# Side-chain swaps in a nanobody against a DUF995 protein

The target was a DUF995 domain-containing protein from Paracoccaceae.

Target sequence: MRALVALALLPGSALAETPLSAAEFEARSTGRTMTYARDGAVWGREQYLADRRVIWAFEGEACKYGAWQEPQPGLICFAYDDAPQDPSCWRFFDRSGKLFAQSEAAPEAGMLAVVEETPKGMVCGGLGA

Starting nanobody, numbered sequentially: QVQLVESGGGSVQAGGSLRLSCAASGQFLKFNLVGWFRQAPGKEREGVAALRIIDGKTYYADSVKGRFTVSLDNAKNTVYLQMNSLKPEDTALYYCAAARKPGFFTFDEGKYDYWGQGTQVTVSA

A model of the two together, with the target as the first chain:
Amino acid sequence: MRALVALALLPGSALAETPLSAAEFEARSTGRTMTYARDGAVWGREQYLADRRVIWAFEGEACKYGAWQEPQPGLICFAYDDAPQDPSCWRFFDRSGKLFAQSEAAPEAGMLAVVEETPKGMVCGGLGA
Amino acid sequence: QVQLVESGGGSVQAGGSLRLSCAASGQFLKFNLVGWFRQAPGKEREGVAALRIIDGKTYYADSVKGRFTVSLDNAKNTVYLQMNSLKPEDTALYYCAAARKPGFFTFDEGKYDYWGQGTQVTVSA
């Protein structure tokens, strides 16, 4: 019986996962609208615009407009215009091309997963038909 | 069906503190929002504090900002409302409520699916 398995260099996925930098996140996100899910249920959608601007909407709700910054390496913080002094900070992980977001403030609550991406913009304000 | 049970109410002198607890038959980490509401005699029920589970954000009514703190102790599966610098106008029946559906609706009572029976807080002058 061969005791040694193949020399598999472990993919860098297990214990020392590094979050995306701002540059990596910007390149990954800008120009896309991403649908986030929690435990398989759609949470909301975010459109990523130039200049780190964003449009966010929970499922079935009106859009919020904001921007993101990187106040510390690997920490992506979103501030929306309805609460500009109350940023929400996340670490993003790319796992084989799939993007996950973990909250800095509540890491034990799990992650949001990006379950759909499209280059199409969001439709905001139900009156815009 | 999730059941919520509040505890920790009681009587206290103005300026004092109380900590309310909310226990659940299911895991709080599975909710979107957990909120505290209160109803004083002869008044409409009002939102006091809310906690968004996925990112830990907290929200407070203006009347309690700086005095009240909502938190989750995940190890005990218990949500707390720490109430400091209590005033007679804080006297009310306090309810814990929880919502599973995604969205941000901090104090929109109609969006909360599960409610406790309430615990009385009485603050004397």

All structures and outcomes here were predicted computationally, and none was tested by experiment.

Step 1. The triple swap N32K/I54V/D55E was strongly disfavored by the calculation. In the starting binder, Ile54 of CDR2 lay against target Arg38, Trp43, Trp90, Ala109 and Leu112. Its neighbor Asp55 touched target Trp90, and Asn32 of CDR1 touched target Trp43. Valine may have underfilled that largely hydrophobic site, but the variant could not be placed reliably and no swap was isolated. The starting design remained the template, the best design so far.

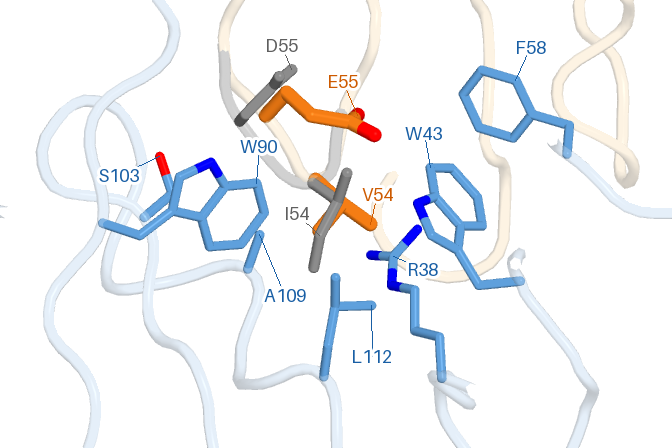
I54V/D55E laid onto the template's pose, with old side chains gray, new ones orange and target residues, including Trp43, Trp90 and Leu112, blue. Dashes in these pictures mark polar contacts in a single prediction; the text goes by what most predictions agree on, which may be fewer bonds.

Step 2. F105A, in CDR3, was predicted to improve binding. Both side chains only grazed target Glu61, and the gains appeared elsewhere: binder Pro102 met target Phe58, binder Phe104 met target Trp56, and binder Lys111 formed a salt bridge with target Glu61. Removing the bulky ring probably let the loop settle closer. This variant became the template.

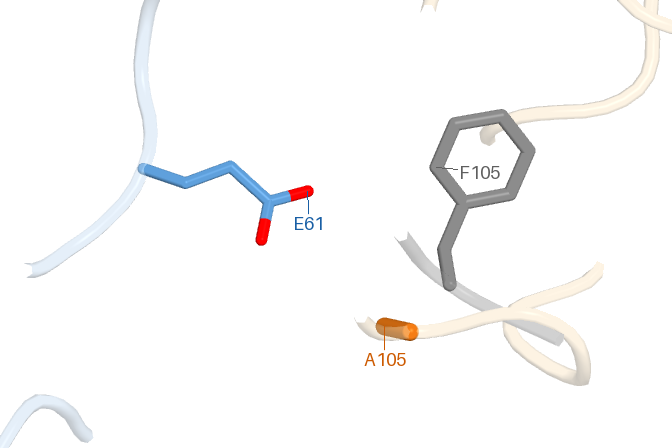
F105A beside target Glu61.

Step 3. With N32H/I54A/K57R, the modelled interaction became much weaker, and no dependable pose emerged. In the template, binder Asn32 hydrogen-bonded to target Trp43. Lys57 of CDR2 formed a salt bridge with target Asp86 and hydrogen-bonded to the target backbone at Asp86 and Pro87. Arginine kept the charge but perhaps not the fit, while alanine removed most of the well-packed Ile54 side chain. The swaps were dropped.

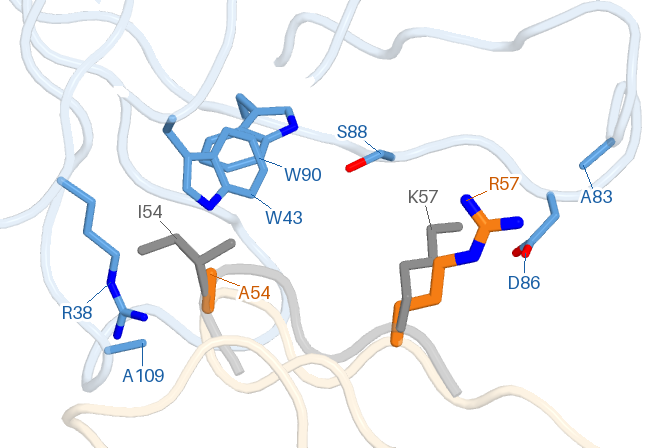
I54A/K57R laid onto the template's pose, near target Trp43, Asp86 and Trp90.

Step 4. L29I, in CDR1, left predicted binding essentially unchanged. Like leucine, isoleucine rested against target Glu108 and Ala109 and kept a backbone hydrogen bond to target Arg38. The site seemed indifferent to how these two isomers branched, and the template retained Leu29.

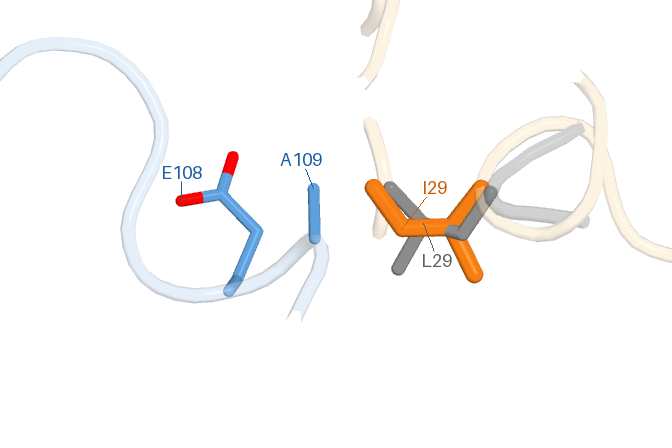
L29I beside target Glu108 and Ala109.

Step 5. N32P came out behind in the prediction and was not kept. Proline lay against target Trp43 but did not reproduce the hydrogen bond made by asparagine. The adjacent binder Phe31 also lost its backbone hydrogen bond to target Arg38, suggesting that the rigid proline ring had altered the course of CDR1.

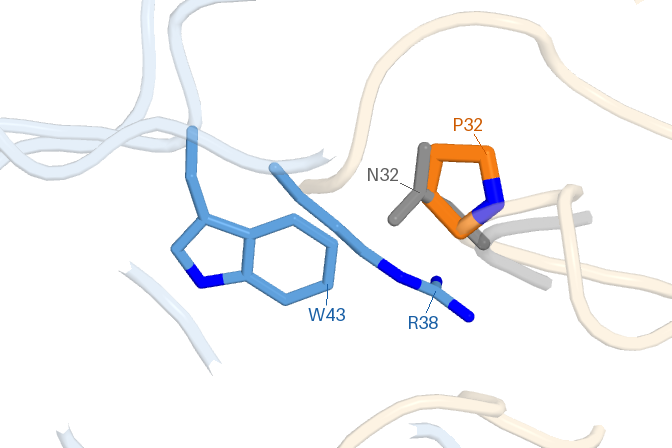
N32P with target Arg38 and Trp43.

Step 6. I54F/D55V/P102W was predicted to impair binding severely, so the template stood. The swaps put large rings where binder Ile54 had fitted among the target's tryptophans and where binder Pro102 had lain on target Trp43 and Phe58. Valine also lacked the polar group of binder Asp55, which had hydrogen-bonded to target Ser88. Crowding was a plausible cause, though the pose was too uncertain to show it.

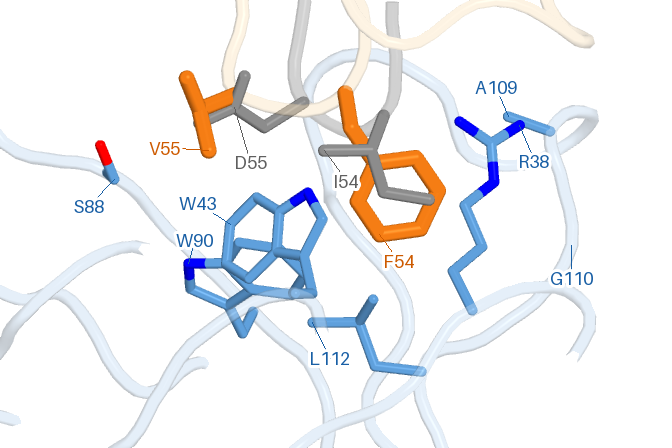
I54F/D55V among target Arg38, Trp43, Ser88 and Trp90.

Step 7. The calculation heavily disfavored L29K/D55F, and neither swap was carried forward. Lysine brought a charge to the binder's contact with target Ala109 and Glu108, while phenylalanine replaced a small acid beside target Ser88 and Trp90. A new salt bridge or aromatic stacking might have seemed feasible, but the variant had no trustworthy pose to support either.

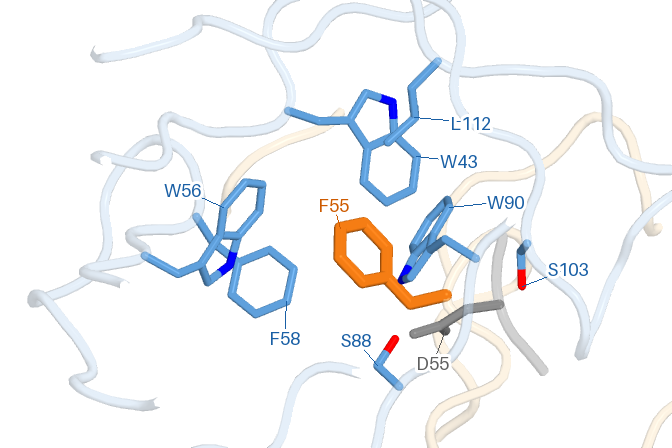
D55F near target Trp43, Phe58, Ser88 and Trp90.

Step 8. I53F/P102Y/K111G fell far behind in the prediction and was discarded. The binder adopted a different pose, in which its Phe53 reached target Trp43, whereas Ile53 had hardly engaged the target. Binder Tyr102 lay against target Lys64 and Asp82 instead of the aromatic pair used by proline, and Gly111 gave up the salt bridge to target Glu61. The new contacts apparently did not compensate for those lost.

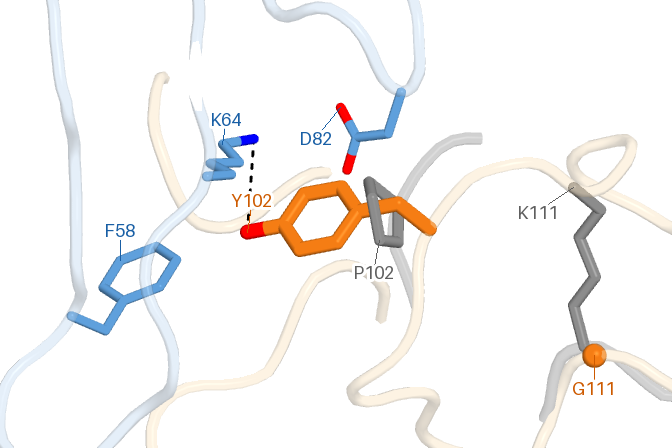
P102Y/K111G with target Phe58, Lys64 and Asp82, the old binder laid onto the new pose.

Step 9. The modelled interaction weakened with D55E/P102W. Binder Glu55 touched target Trp43 as well as Trp90, and exchanged the hydrogen bond to target Ser88 for a backbone one to Ser103. Binder Trp102 kept target Trp43 but traded Phe58 for Arg38, and binder Ile54 lost target Trp90. The larger side chains may have disturbed packing across the aromatic surface. The template was unchanged.

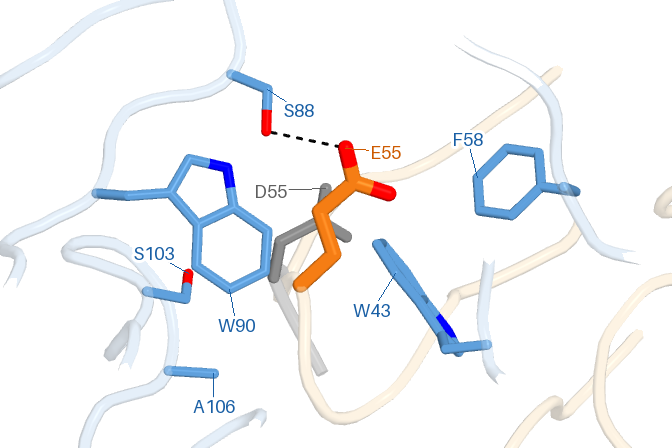
D55E among target Trp43, Ser88, Trp90 and Ser103.

Step 10. N32P/D55E/F104D was favored by the calculation and became the template. In CDR3, Asp104 gave up phenylalanine's contact with target Trp56 but formed a salt bridge with target Lys64, despite lying near the target's acidic Glu61 and Asp82. Binder Pro32 rested on target Trp43, and binder Glu55 touched target Trp90 and made a backbone hydrogen bond to Ser103. The Phe31 and Ile54 losses of steps 5 and 9 recurred in the binder, and its Arg52 approached the like-charged target Lys64. Because N32P alone had been disfavored, the salt bridge was a plausible source of the gain, although F104D was never isolated.

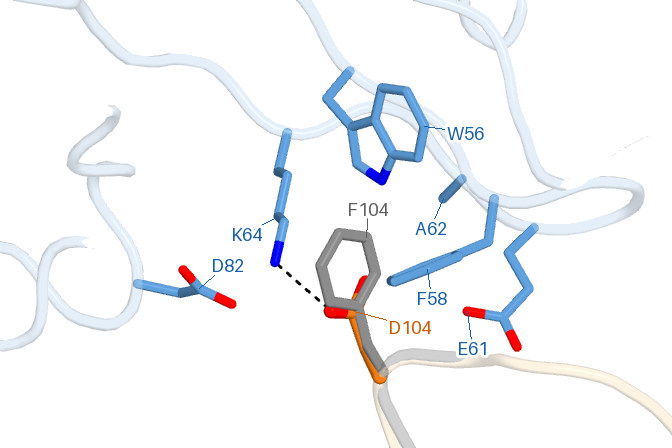
F104D with target Trp56, Phe58, Glu61, Lys64 and Asp82.

Step 11. A large loss of predicted binding followed K57S/P102I, which was set aside. Serine had neither the charge nor the reach with which binder Lys57 had held target Asp86 and Pro87. Isoleucine removed proline's constraint on CDR3 beside target Trp43 and Phe58. Either change could have mattered, and the variant could not be positioned with confidence.

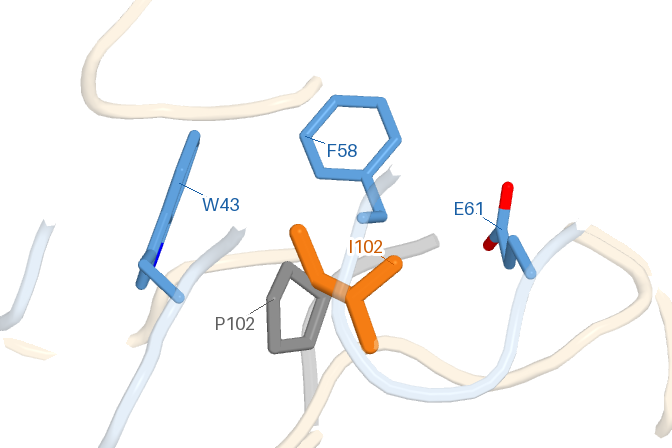
P102I near target Trp43, Phe58 and Glu61.

Step 12. L29I/G103M came out ahead in the prediction, and both swaps entered the template. Binder Ile29 kept target Arg38 and Ala109 but left Glu108, while Met103 of CDR3, like glycine before it, only brushed target Phe58 and Glu61. Elsewhere, binder Ile54 gained target Met111, binder Tyr59 touched and hydrogen-bonded to target Asp86, and binder Arg52 no longer lay close to target Lys64. Since L29I had been neutral on an earlier template, G103M may have acted indirectly by restricting the loop. Its own contacts did not explain the gain.

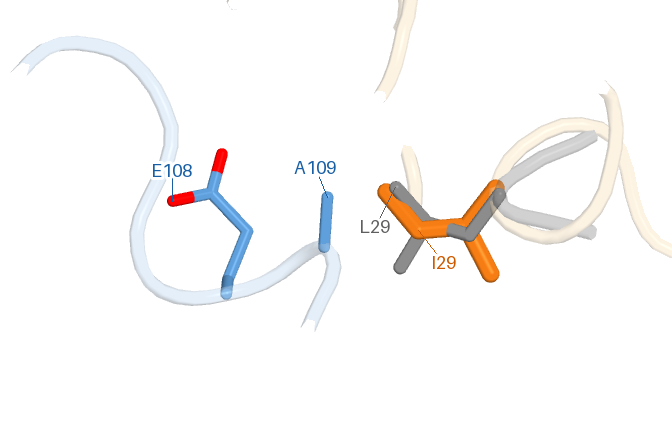
L29I near target Glu108 and Ala109.

Step 13. I29Y/P102L made the modelled interaction far weaker and was not retained. Tyrosine may have been too large for the space that binder Ile29 occupied beside target Ala109. Leucine may have fitted target Trp43 and Phe58 less well than the compact proline. Without a reliable pose, these possibilities could not be separated.

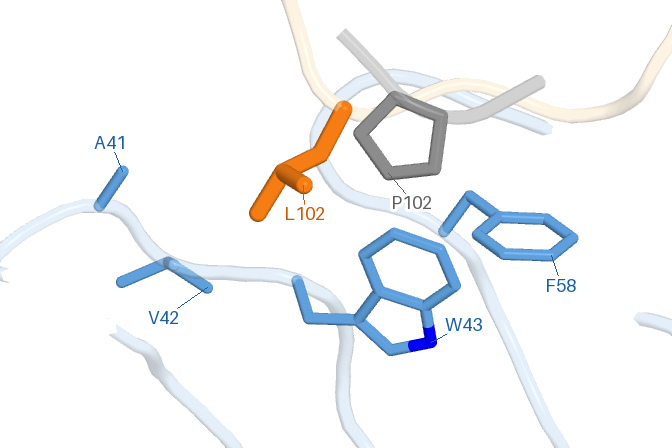
P102L beside target Ala41, Val42, Trp43 and Phe58.

Step 14. F31Y/I54L was predicted to impair binding, leaving the template as it was. Binder residue 31 remained marginal to the interface. Binder Leu54 gained packing with target Trp90 and Ser103 but lost Arg38, Ala109 and Met111. CDR1 also lost the backbone hydrogen bond from Ile29 to target Arg38 and the salt bridge from Lys30 to target Asp39. Leucine's different branching may have shifted the fit, though a contribution from the tyrosine could not be excluded.

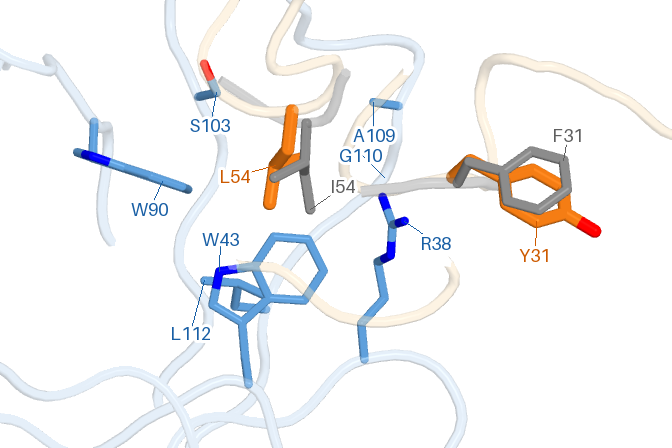
F31Y/I54L with target Arg38, Trp43, Trp90 and Ala109.

Step 15. E55D/M103G/D104F, which restored three starting residues, was strongly disfavored in the prediction. Binder Asp55 regained target Ser88, and binder Phe104 regained target Trp56 at the cost of the salt bridge to Lys64. Binder Ile54 recovered target Trp90 but lost Met111 and its backbone hydrogen bond to Ser103, and binder Tyr59 lost its hydrogen bond to target Asp86. The result supported keeping Glu55, Met103 and Asp104 as a group, without ranking them.

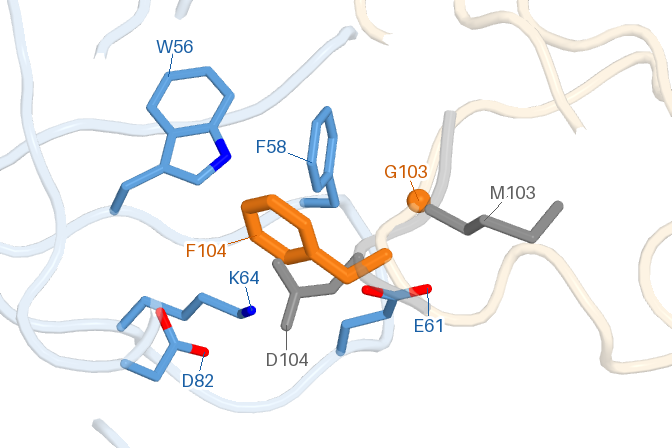
M103G/D104F near target Trp56, Phe58, Glu61 and Lys64.

The best design was the template from step 12, which carried L29I/N32P/D55E/G103M/F104D/F105A. It was predicted to bind far better than the starting nanobody, with a confidently modelled interface.

Final sequence: QVQLVESGGGSVQAGGSLRLSCAASGQFIKFPLVGWFRQAPGKEREGVAALRIIEGKTYYADSVKGRFTVSLDNAKNTVYLQMNSLKPEDTALYYCAAARKPMDATFDEGKYDYWGQGTQVTVSA

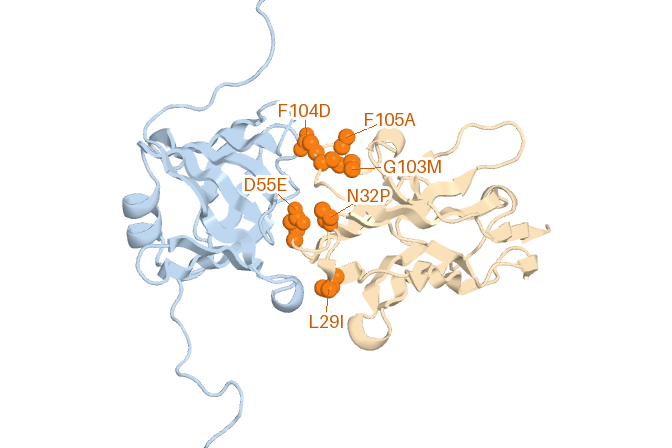
The final complex, with the target pale blue, the binder pale orange and side chains that differ from the start as orange spheres.

Overall, the predictions favored compact nonpolar side chains on the target's aromatic surface. Binder Ile54 was central, contacting target Arg38, Trp43, Ala109, Met111 and Leu112, while binder Pro102 covered target Trp43 and Phe58. Leucine or isoleucine suited binder position 29, and an acidic residue suited position 55 beside target Trp90. Binder Pro32 and Glu55 were favored only in combination with Asp104.

Around this core, the predictions favored complementary charges: binder Lys30, Lys57, Asp104 and Lys111 paired with target Asp39, Asp86, Lys64 and Glu61, respectively, and binder Tyr59 added a hydrogen bond to target Asp86. CDR3 positions with little direct contact also appeared to matter, with alanine preferred to phenylalanine at 105 and, less certainly, methionine to glycine at 103.

The calculation disfavored every variant that replaced binder Ile54, Lys57 or Pro102, put a hydrophobic residue at 55, or put lysine or tyrosine at 29. These appeared to be the changes to avoid, although each was tried only alongside other swaps.